# Substitutions in a nanobody against an SCP2 domain-containing protein

An exposed β-strand edge offers backbone hydrogen bonds to any chain that can line up beside it, but that chain's side chains must also suit the surroundings. On the SCP2 domain-containing protein from Alphaproteobacteria, such an edge lay between a helix bearing both acidic and aliphatic residues and a loop with consecutive prolines. All structures and outcomes described here were predicted computationally, and none was measured.

Target sequence: MKIDEIIEAAQARENDLKLLNHTVLFDLEEDGKILMDASGDDLKITLNPPNDEAETTLILSKENMEELITGELSPMVAFTMGKVKVLGSKGVALKLSGLLEN

Starting nanobody: EVQLVESGGGVVQPGGSLRLSCAASGSPISSLNMYWYRQAAGIERELIATILISGAIDYVDSVKGRFTISRDNSENTMYLQMNSLRAEDTGLYYCAAEQILRYYTTWYWGQGTLVTVSS

Predicted structure:
Amino acid sequence: MKIDEIIEAAQARENDLKLLNHTVLFDLEEDGKILMDASGDDLKITLNPPNDEAETTLILSKENMEELITGELSPMVAFTMGKVKVLGSKGVALKLSGLLEN
Amino acid sequence: EVQLVESGGGVVQPGGSLRLSCAASGSPISSLNMYWYRQAAGIERELIATILISGAIDYVDSVKGRFTISRDNSENTMYLQMNSLRAEDTGLYYCAAEQILRYYTTWYWGQGTLVTVSS
């Protein structure tokens, strides 16, 4: 999928993902950075934002992010196999993984 | 995809002037919120000037009255006229564009043009 299609798939899951109540940065390395702000009433997503600081950063490939959003990759498998690196709050990352499995 | 290329940087004396250009391609500049950022060594990028789709313009206090942002839709280019330059204006100057899309917002960044103010 292209990045904009991955973002659209994430927005289709807004009702689940907005329950995170935190902001997460997805660092897709060479493919860009996606800031997912679930701290407010709506899920706000920004690609390549001017400020990329977040409490929690997930470093992963674009392909792994696609598979997480579509449900083809289990978040727990992704973390245990080292497909996702977590910087910052592991608690936020665990909460997000639970929301993705819904 | 929007691409941004800055030009016009250089070495100038205190009190001098420079005009920076930001040439855009891939989208009409009239459909983008546009910005100038600068980055001095060892600090984070600072927003210094804004020109919105509406034409609304804003500046950070440290450059008000000295810097002027503008755009030319027919050339698809944004400008920053910098007058009364000071040593503290030294840094790498970036143009940025914010594109508001249906499901998300995306930002595009130039690679920057260096401005050095020294006697």

Residues are numbered sequentially along each chain, not by an antibody scheme. In the starting model, the binder's third complementarity-determining region (CDR3) paired with the target strand through the backbones of Thr105 and Trp107, while its Tyr103 and Tyr104 met the helix. In the binder's framework, Tyr37 and Trp109 rested against target Pro50, Trp109 hydrogen-bonded to the backbone of target Asn48, and Glu44 lay near the like-charged target Glu53.

Each round modified the incumbent, the best design so far, and only a variant that ranked higher replaced it. All substitutions were in the binder's CDR3.

## Round 1: Y103R

Y103R ranked higher than the starting design and became the incumbent. Like the tyrosine, Arg103 lay against Glu8 and Gln11 of the target helix and made a backbone hydrogen bond to Gln11. It also formed a salt bridge with Glu8, a plausible source of the gain.

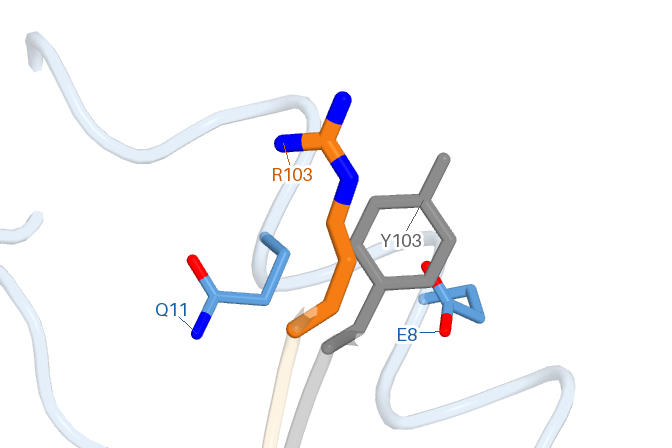
Y103R beside target Glu8 and Gln11, with the old side chain in gray, the new one in orange and target residues in blue. The close-ups each come from a single predicted structure, whose polar contacts are dashed; the text follows the consensus of the predictions, so the two can differ.

## Round 2: W107M

With W107M, the design ranked far lower. Trp107 had paired its backbone with target Leu47 and covered Asn48, Pro49 and Pro50 of the target loop, whereas the variant could not be placed reliably. Flexible methionine probably could not replace the broad, flat face that an indole offers to proline rings.

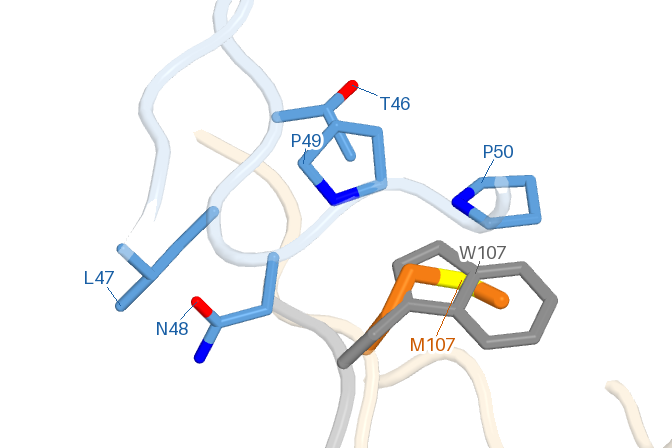
W107M with target residues Thr46 through Pro50.

## Round 3: T106F+W107L

The pair T106F+W107L ranked far below the incumbent. Thr106 had touched target Leu47 and Trp107 the adjoining loop, but no dependable binding geometry emerged for their replacements. Added bulk at position 106, loss of the indole, or both could have been responsible.

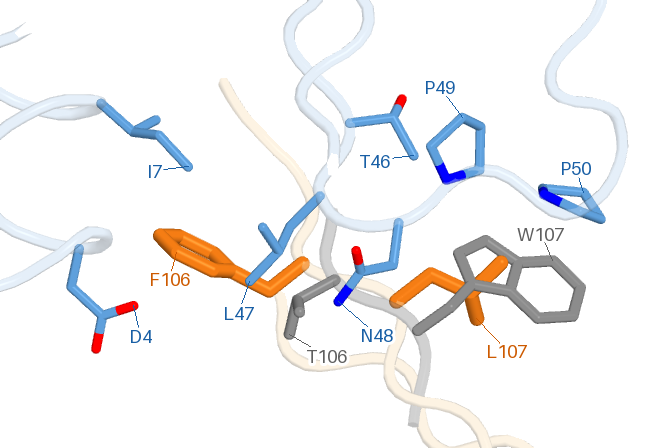
T106F+W107L with target Asp4, Ile7 and Thr46 through Pro50.

## Round 4: T105K

T105K ranked much lower. Thr105 had been central to the strand pairing, sharing backbone hydrogen bonds with target Ile45 and Leu47 while resting against Thr46. The lysine variant's placement was uncertain. Threonine's β-branching favors an extended backbone, and lysine may have supported that shape less well.

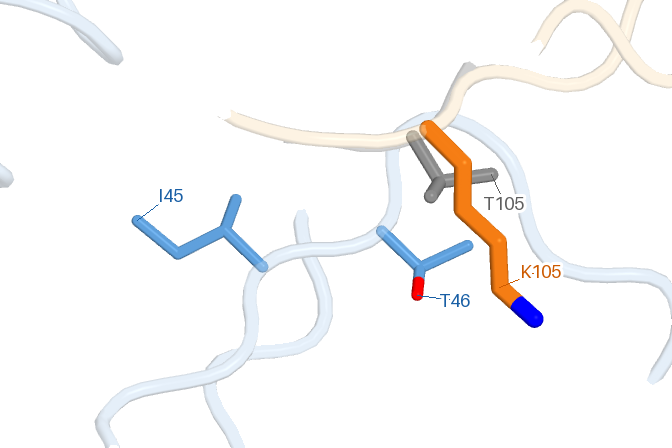
T105K alongside target Ile45 and Thr46.

## Round 5: Y104K

The Y104K variant ranked far lower. In the incumbent, Tyr104 sat between helix and strand, against target Asp4, Ile7 and Ile45. Lysine gave no trustworthy model of the complex. Although it could in principle pair with Asp4, trading a ring for a charge beside two isoleucines was probably too costly.

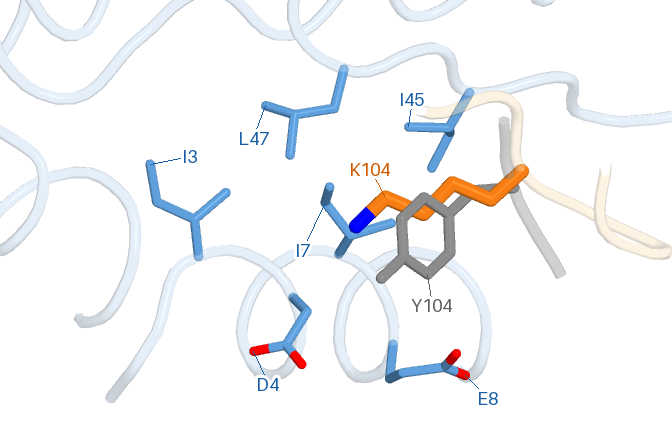
Y104K laid onto the earlier design's pose, with target Ile3, Asp4, Ile7, Glu8, Ile45 and Leu47.

## Round 6: W107N

W107N left the design ranked much lower. The tryptophan's contacts along target Leu47 to Pro50 gave way to an unresolved binding mode. Asparagine has the same backbone hydrogen-bonding groups, so the likely deficit was its small, polar side chain, which offers little surface to the prolines.

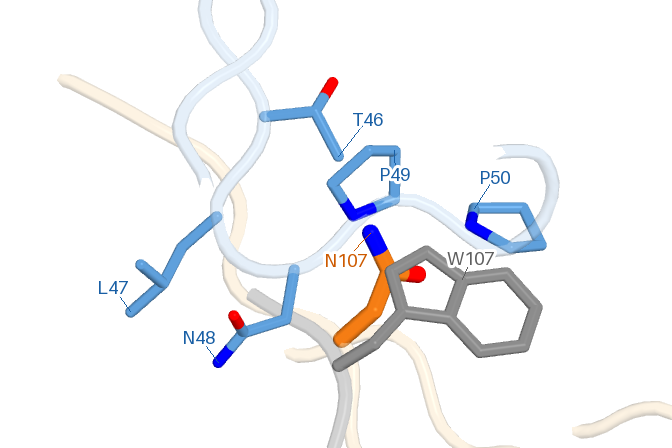
W107N next to the target segment from Thr46 to Pro50.

## Round 7: Y104M

Y104M ranked far beneath the incumbent. Where tyrosine had fitted against target Asp4, Ile7 and Ile45, the methionine variant settled into no reliable position. Since methionine is uncharged and nonpolar, this suggested that the site called for the shape or rigidity of a ring as well as hydrophobicity.

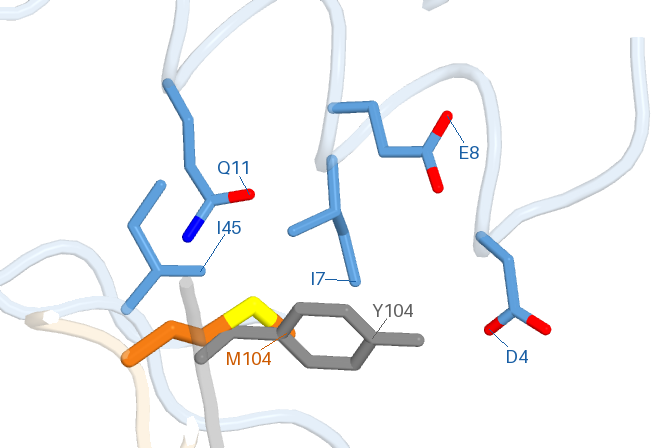
Y104M among target Asp4, Ile7, Glu8, Gln11 and Ile45.

## Round 8: T105S

The design carrying T105S ranked far lower. The pairing with target Ile45 and Leu47 and the contact with Thr46 could no longer be modelled with confidence. Serine keeps threonine's hydroxyl but lacks its methyl group, which pointed to a role for that branch in packing or in keeping the strand extended.

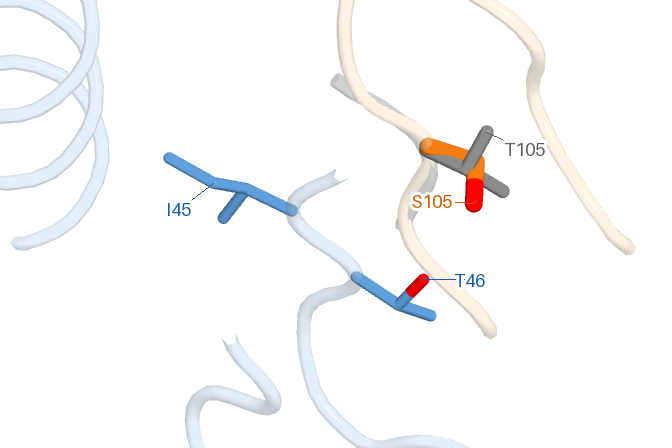
T105S opposite target Ile45 and Thr46.

## Round 9: R103L

R103L ranked higher and was carried forward. Leu103 preserved the contacts with target Glu8 and Gln11 and the backbone hydrogen bond to Gln11, but gave up the salt bridge, which was evidently dispensable. Leucine may have suited the aliphatic parts of those side chains, although the contacts alone did not explain the gain.

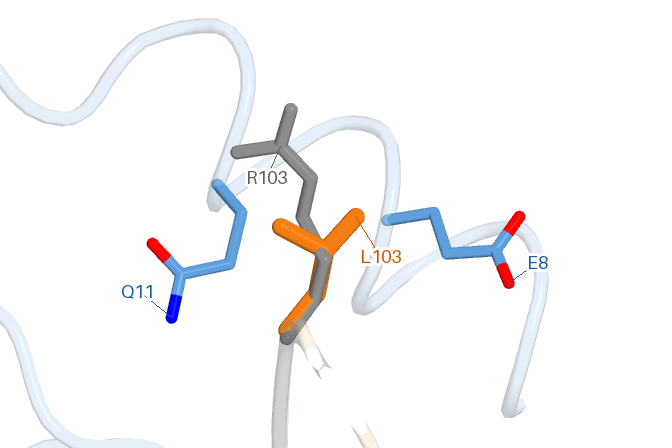
R103L against target Glu8 and Gln11.

## Round 10: T106A

Adding T106A gave a higher-ranked design, so the incumbent now held Leu103 and Ala106. Both threonine and alanine touched target Leu47, and no new contact accounted for the difference. One possibility is that a lone methyl group fitted more easily beside the leucine than a branched, partly polar side chain.

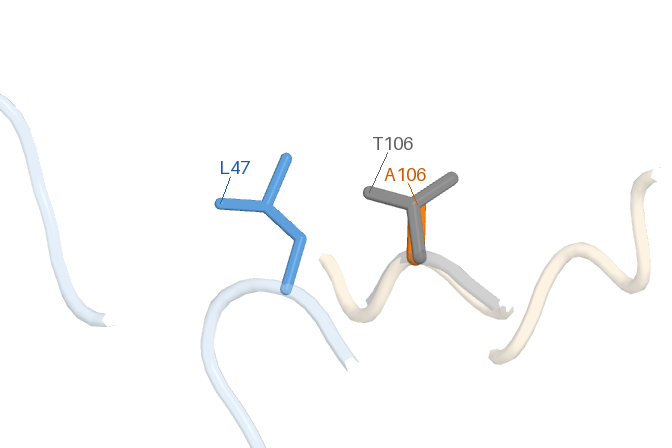
T106A beside target Leu47.

## Round 11: A106L

A106L ranked much lower. Alanine had rested on target Leu47, whereas the leucine variant had no well-defined place on the target. Two leucines would ordinarily make a favorable nonpolar contact, so a shortage of room was the likelier explanation.

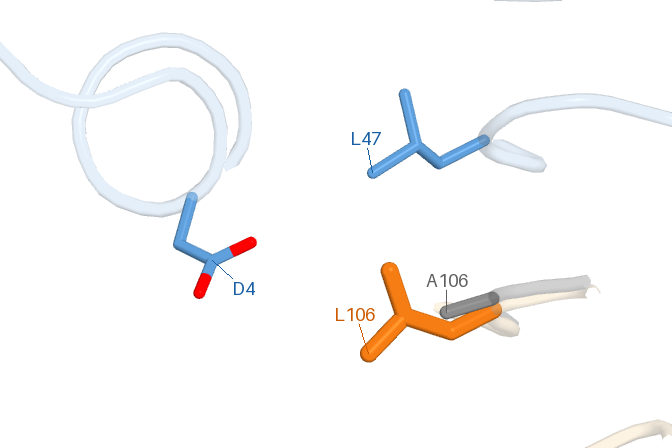
A106L with target Asp4 and Leu47.

## Round 12: R102P+Y104F

Together, R102P+Y104F ranked higher, and both entered the incumbent. Neither arginine nor proline at position 102 engaged the target consistently, and Phe104 met the same target residues as Tyr104 had in the preceding incumbent: Asp4, Ile7, Ile45 and Leu47. Removing the hydroxyl may have suited this largely nonpolar patch, and proline may have stiffened CDR3, but their contributions could not be separated.

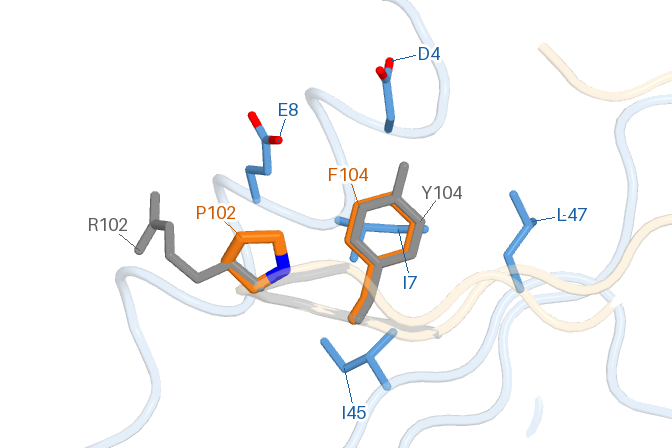
R102P+Y104F with target Asp4, Ile7, Glu8, Ile45 and Leu47.

## Round 13: I100K+W107N

I100K+W107N ranked far lower. Position 100 made no persistent target contact before or after. Asn107 kept the backbone pairing with target Leu47, added a hydrogen bond to that residue's backbone and still touched Asn48, but it lost Pro49 and Pro50. Uncovering the prolines probably outweighed the new bond, though Lys100 may also have contributed.

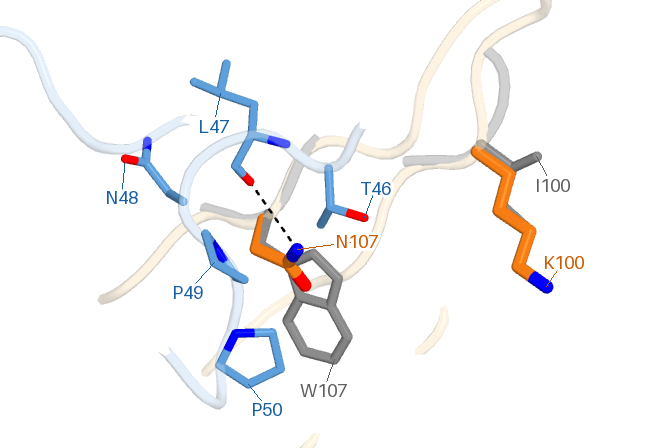
I100K+W107N with target Thr46 through Pro50.

## Round 14: T105H

With T105H, the design ranked lower. His105 retained the backbone hydrogen bonds to target Ile45 and Leu47 but lacked threonine's contact with Thr46. Because the pairing survived, the cost seemed to lie in side-chain packing across the two strands.

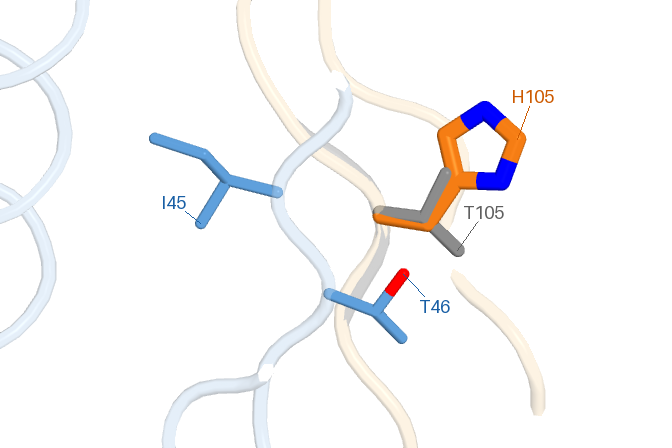
T105H beside target Ile45 and Thr46.

## Round 15: W107N

Made alone in the current incumbent, W107N ranked far lower. Trp107 had spanned target Leu47 to Pro50, and without it the predicted complex was unreliable. The substitutions adopted since round 6 had therefore not made the indole dispensable, and a large drop did not require Lys100.

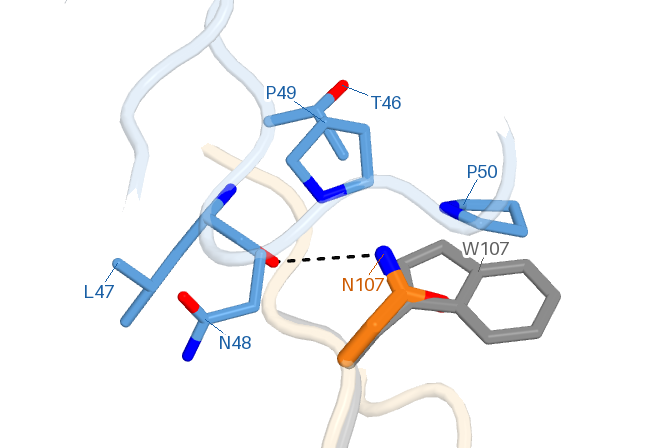
W107N with target Thr46, Leu47, Asn48, Pro49 and Pro50.

## Round 16: F104Y+T105S

The combination F104Y+T105S ranked lower. Tyr104 kept phenylalanine's contacts with target Asp4, Ile7, Ile45 and Leu47, while Ser105 maintained the strand pairing but lost target Thr46. That loss echoed T105H, although the restored tyrosine hydroxyl could have shared the blame. Unlike in round 8, a serine variant retained a defined interface, perhaps because this background was more tolerant.

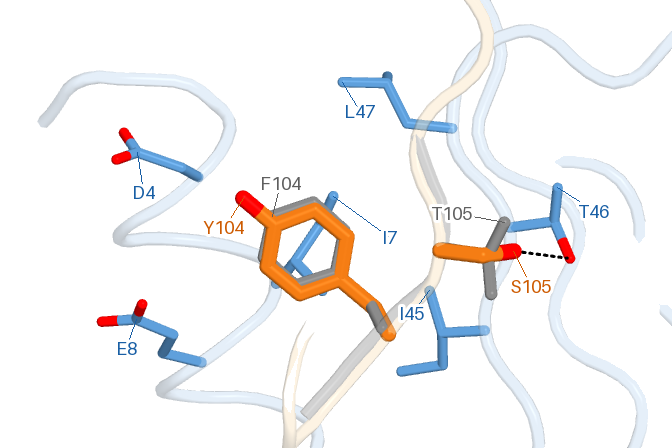
F104Y+T105S with target Asp4, Ile7, Glu8 and Ile45 through Leu47.

## Round 17: L103Y+F104Y

Restoring two starting residues through L103Y+F104Y produced a lower-ranked design. Position 103 still met target Glu8 and Gln11, and position 104 still met target Asp4, Ile7, Ile45 and Leu47. The unchanged contacts offered no explanation, and the decline could not be assigned to either tyrosine alone.

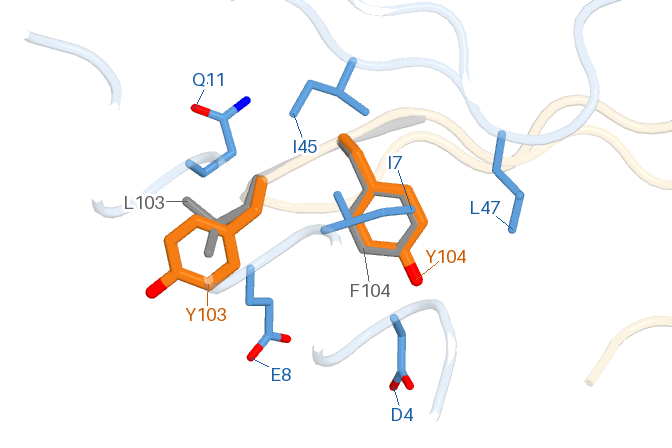
L103Y+F104Y with target Asp4, Ile7, Glu8, Gln11, Ile45 and Leu47.

## Round 18: A106T

The reversion A106T ranked lower, in agreement with round 10. Threonine touched target Leu47 as alanine had, but the binder's Phe104 lost its own contact with that leucine. A larger residue at position 106 may thus have interfered with the seating of the nearby ring.

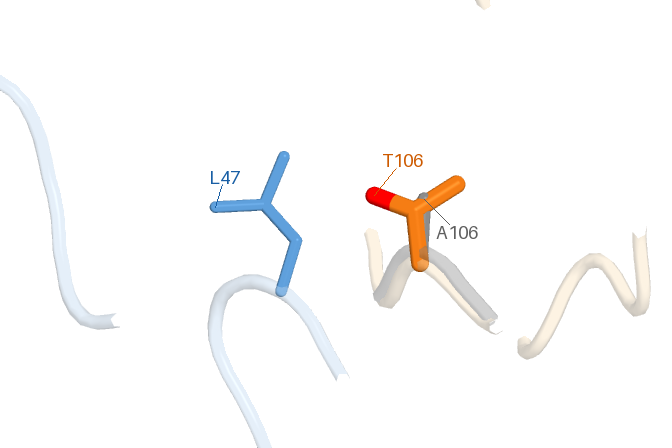
A106T next to target Leu47.

## Round 19: T105N

T105N ranked below the incumbent. Asn105 held the backbone hydrogen bonds to target Ile45 and Leu47, while the contact with Thr46 disappeared. Asparagine is polar and close to threonine in size but is not β-branched, which again suggested that side-chain shape mattered here.

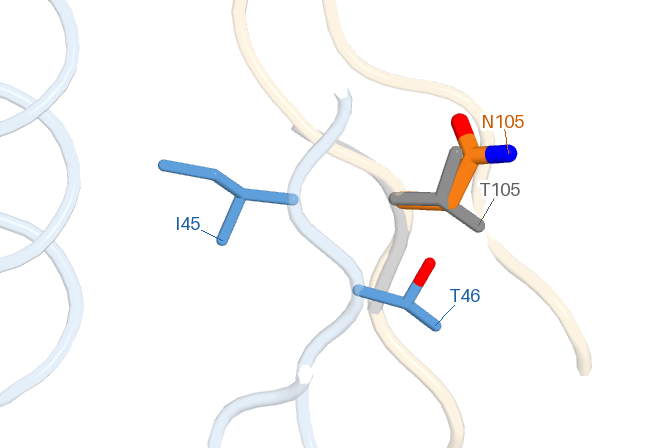
T105N across from target Ile45 and Thr46.

## The final design: R102P+Y103L+Y104F+T106A

The incumbent established in round 12 was the best design overall and ranked far higher than the start.

Final nanobody: EVQLVESGGGVVQPGGSLRLSCAASGSPISSLNMYWYRQAAGIERELIATILISGAIDYVDSVKGRFTISRDNSENTMYLQMNSLRAEDTGLYYCAAEQILPLFTAWYWGQGTLVTVSS

Its interface was predicted with confidence and retained the original strand pairing and framework contacts. The binder's Arg45 additionally hydrogen-bonded to the backbone of target Pro50. Binder Glu44 remained near target Glu53, a possible repulsion that no round tested.

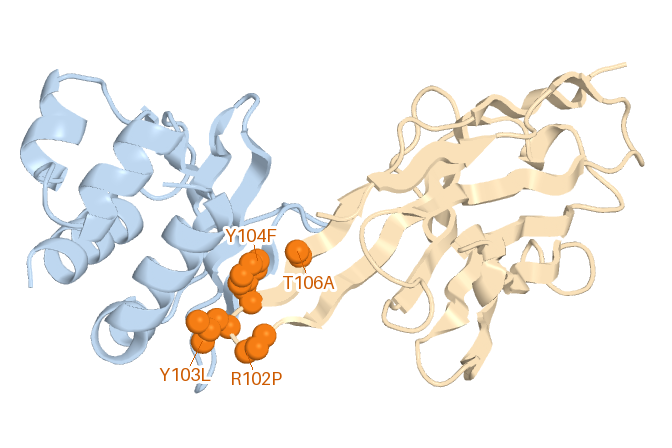
The whole final complex, with the target in pale blue, the binder in pale orange and side chains that differ from the start as orange spheres.

## What this target wants from a binder

The predictions favored an interface carried by binder positions 103 to 107, with the backbone paired to target Ile45 and Leu47 and an aromatic ring on either side. At position 107 they favored tryptophan, broad enough to cover target Asn48, Pro49 and Pro50. At position 104 they favored a ring against target Ile7, Ile45 and Leu47. Phenylalanine occupied that site in the best design, although its advantage over tyrosine was never isolated, nor was the effect of the accompanying Pro102.

Between the rings, the preferred residues were threonine at 105, the only one tried there that was seen to contact target Thr46, and the small alanine at 106. At position 103, leucine outranked arginine, which outranked tyrosine, so the acidic helix did not require a complementary charge.

Predicted binding suffered most when Trp107 was replaced, when lysine or methionine took the place of the ring at 104, or when a bulky residue occupied 106. Every variant lacking Thr105 also ranked lower, sometimes far lower. These are the changes the predictions argued against, even where a replacement offered an extra hydrogen bond or a seemingly suitable charge.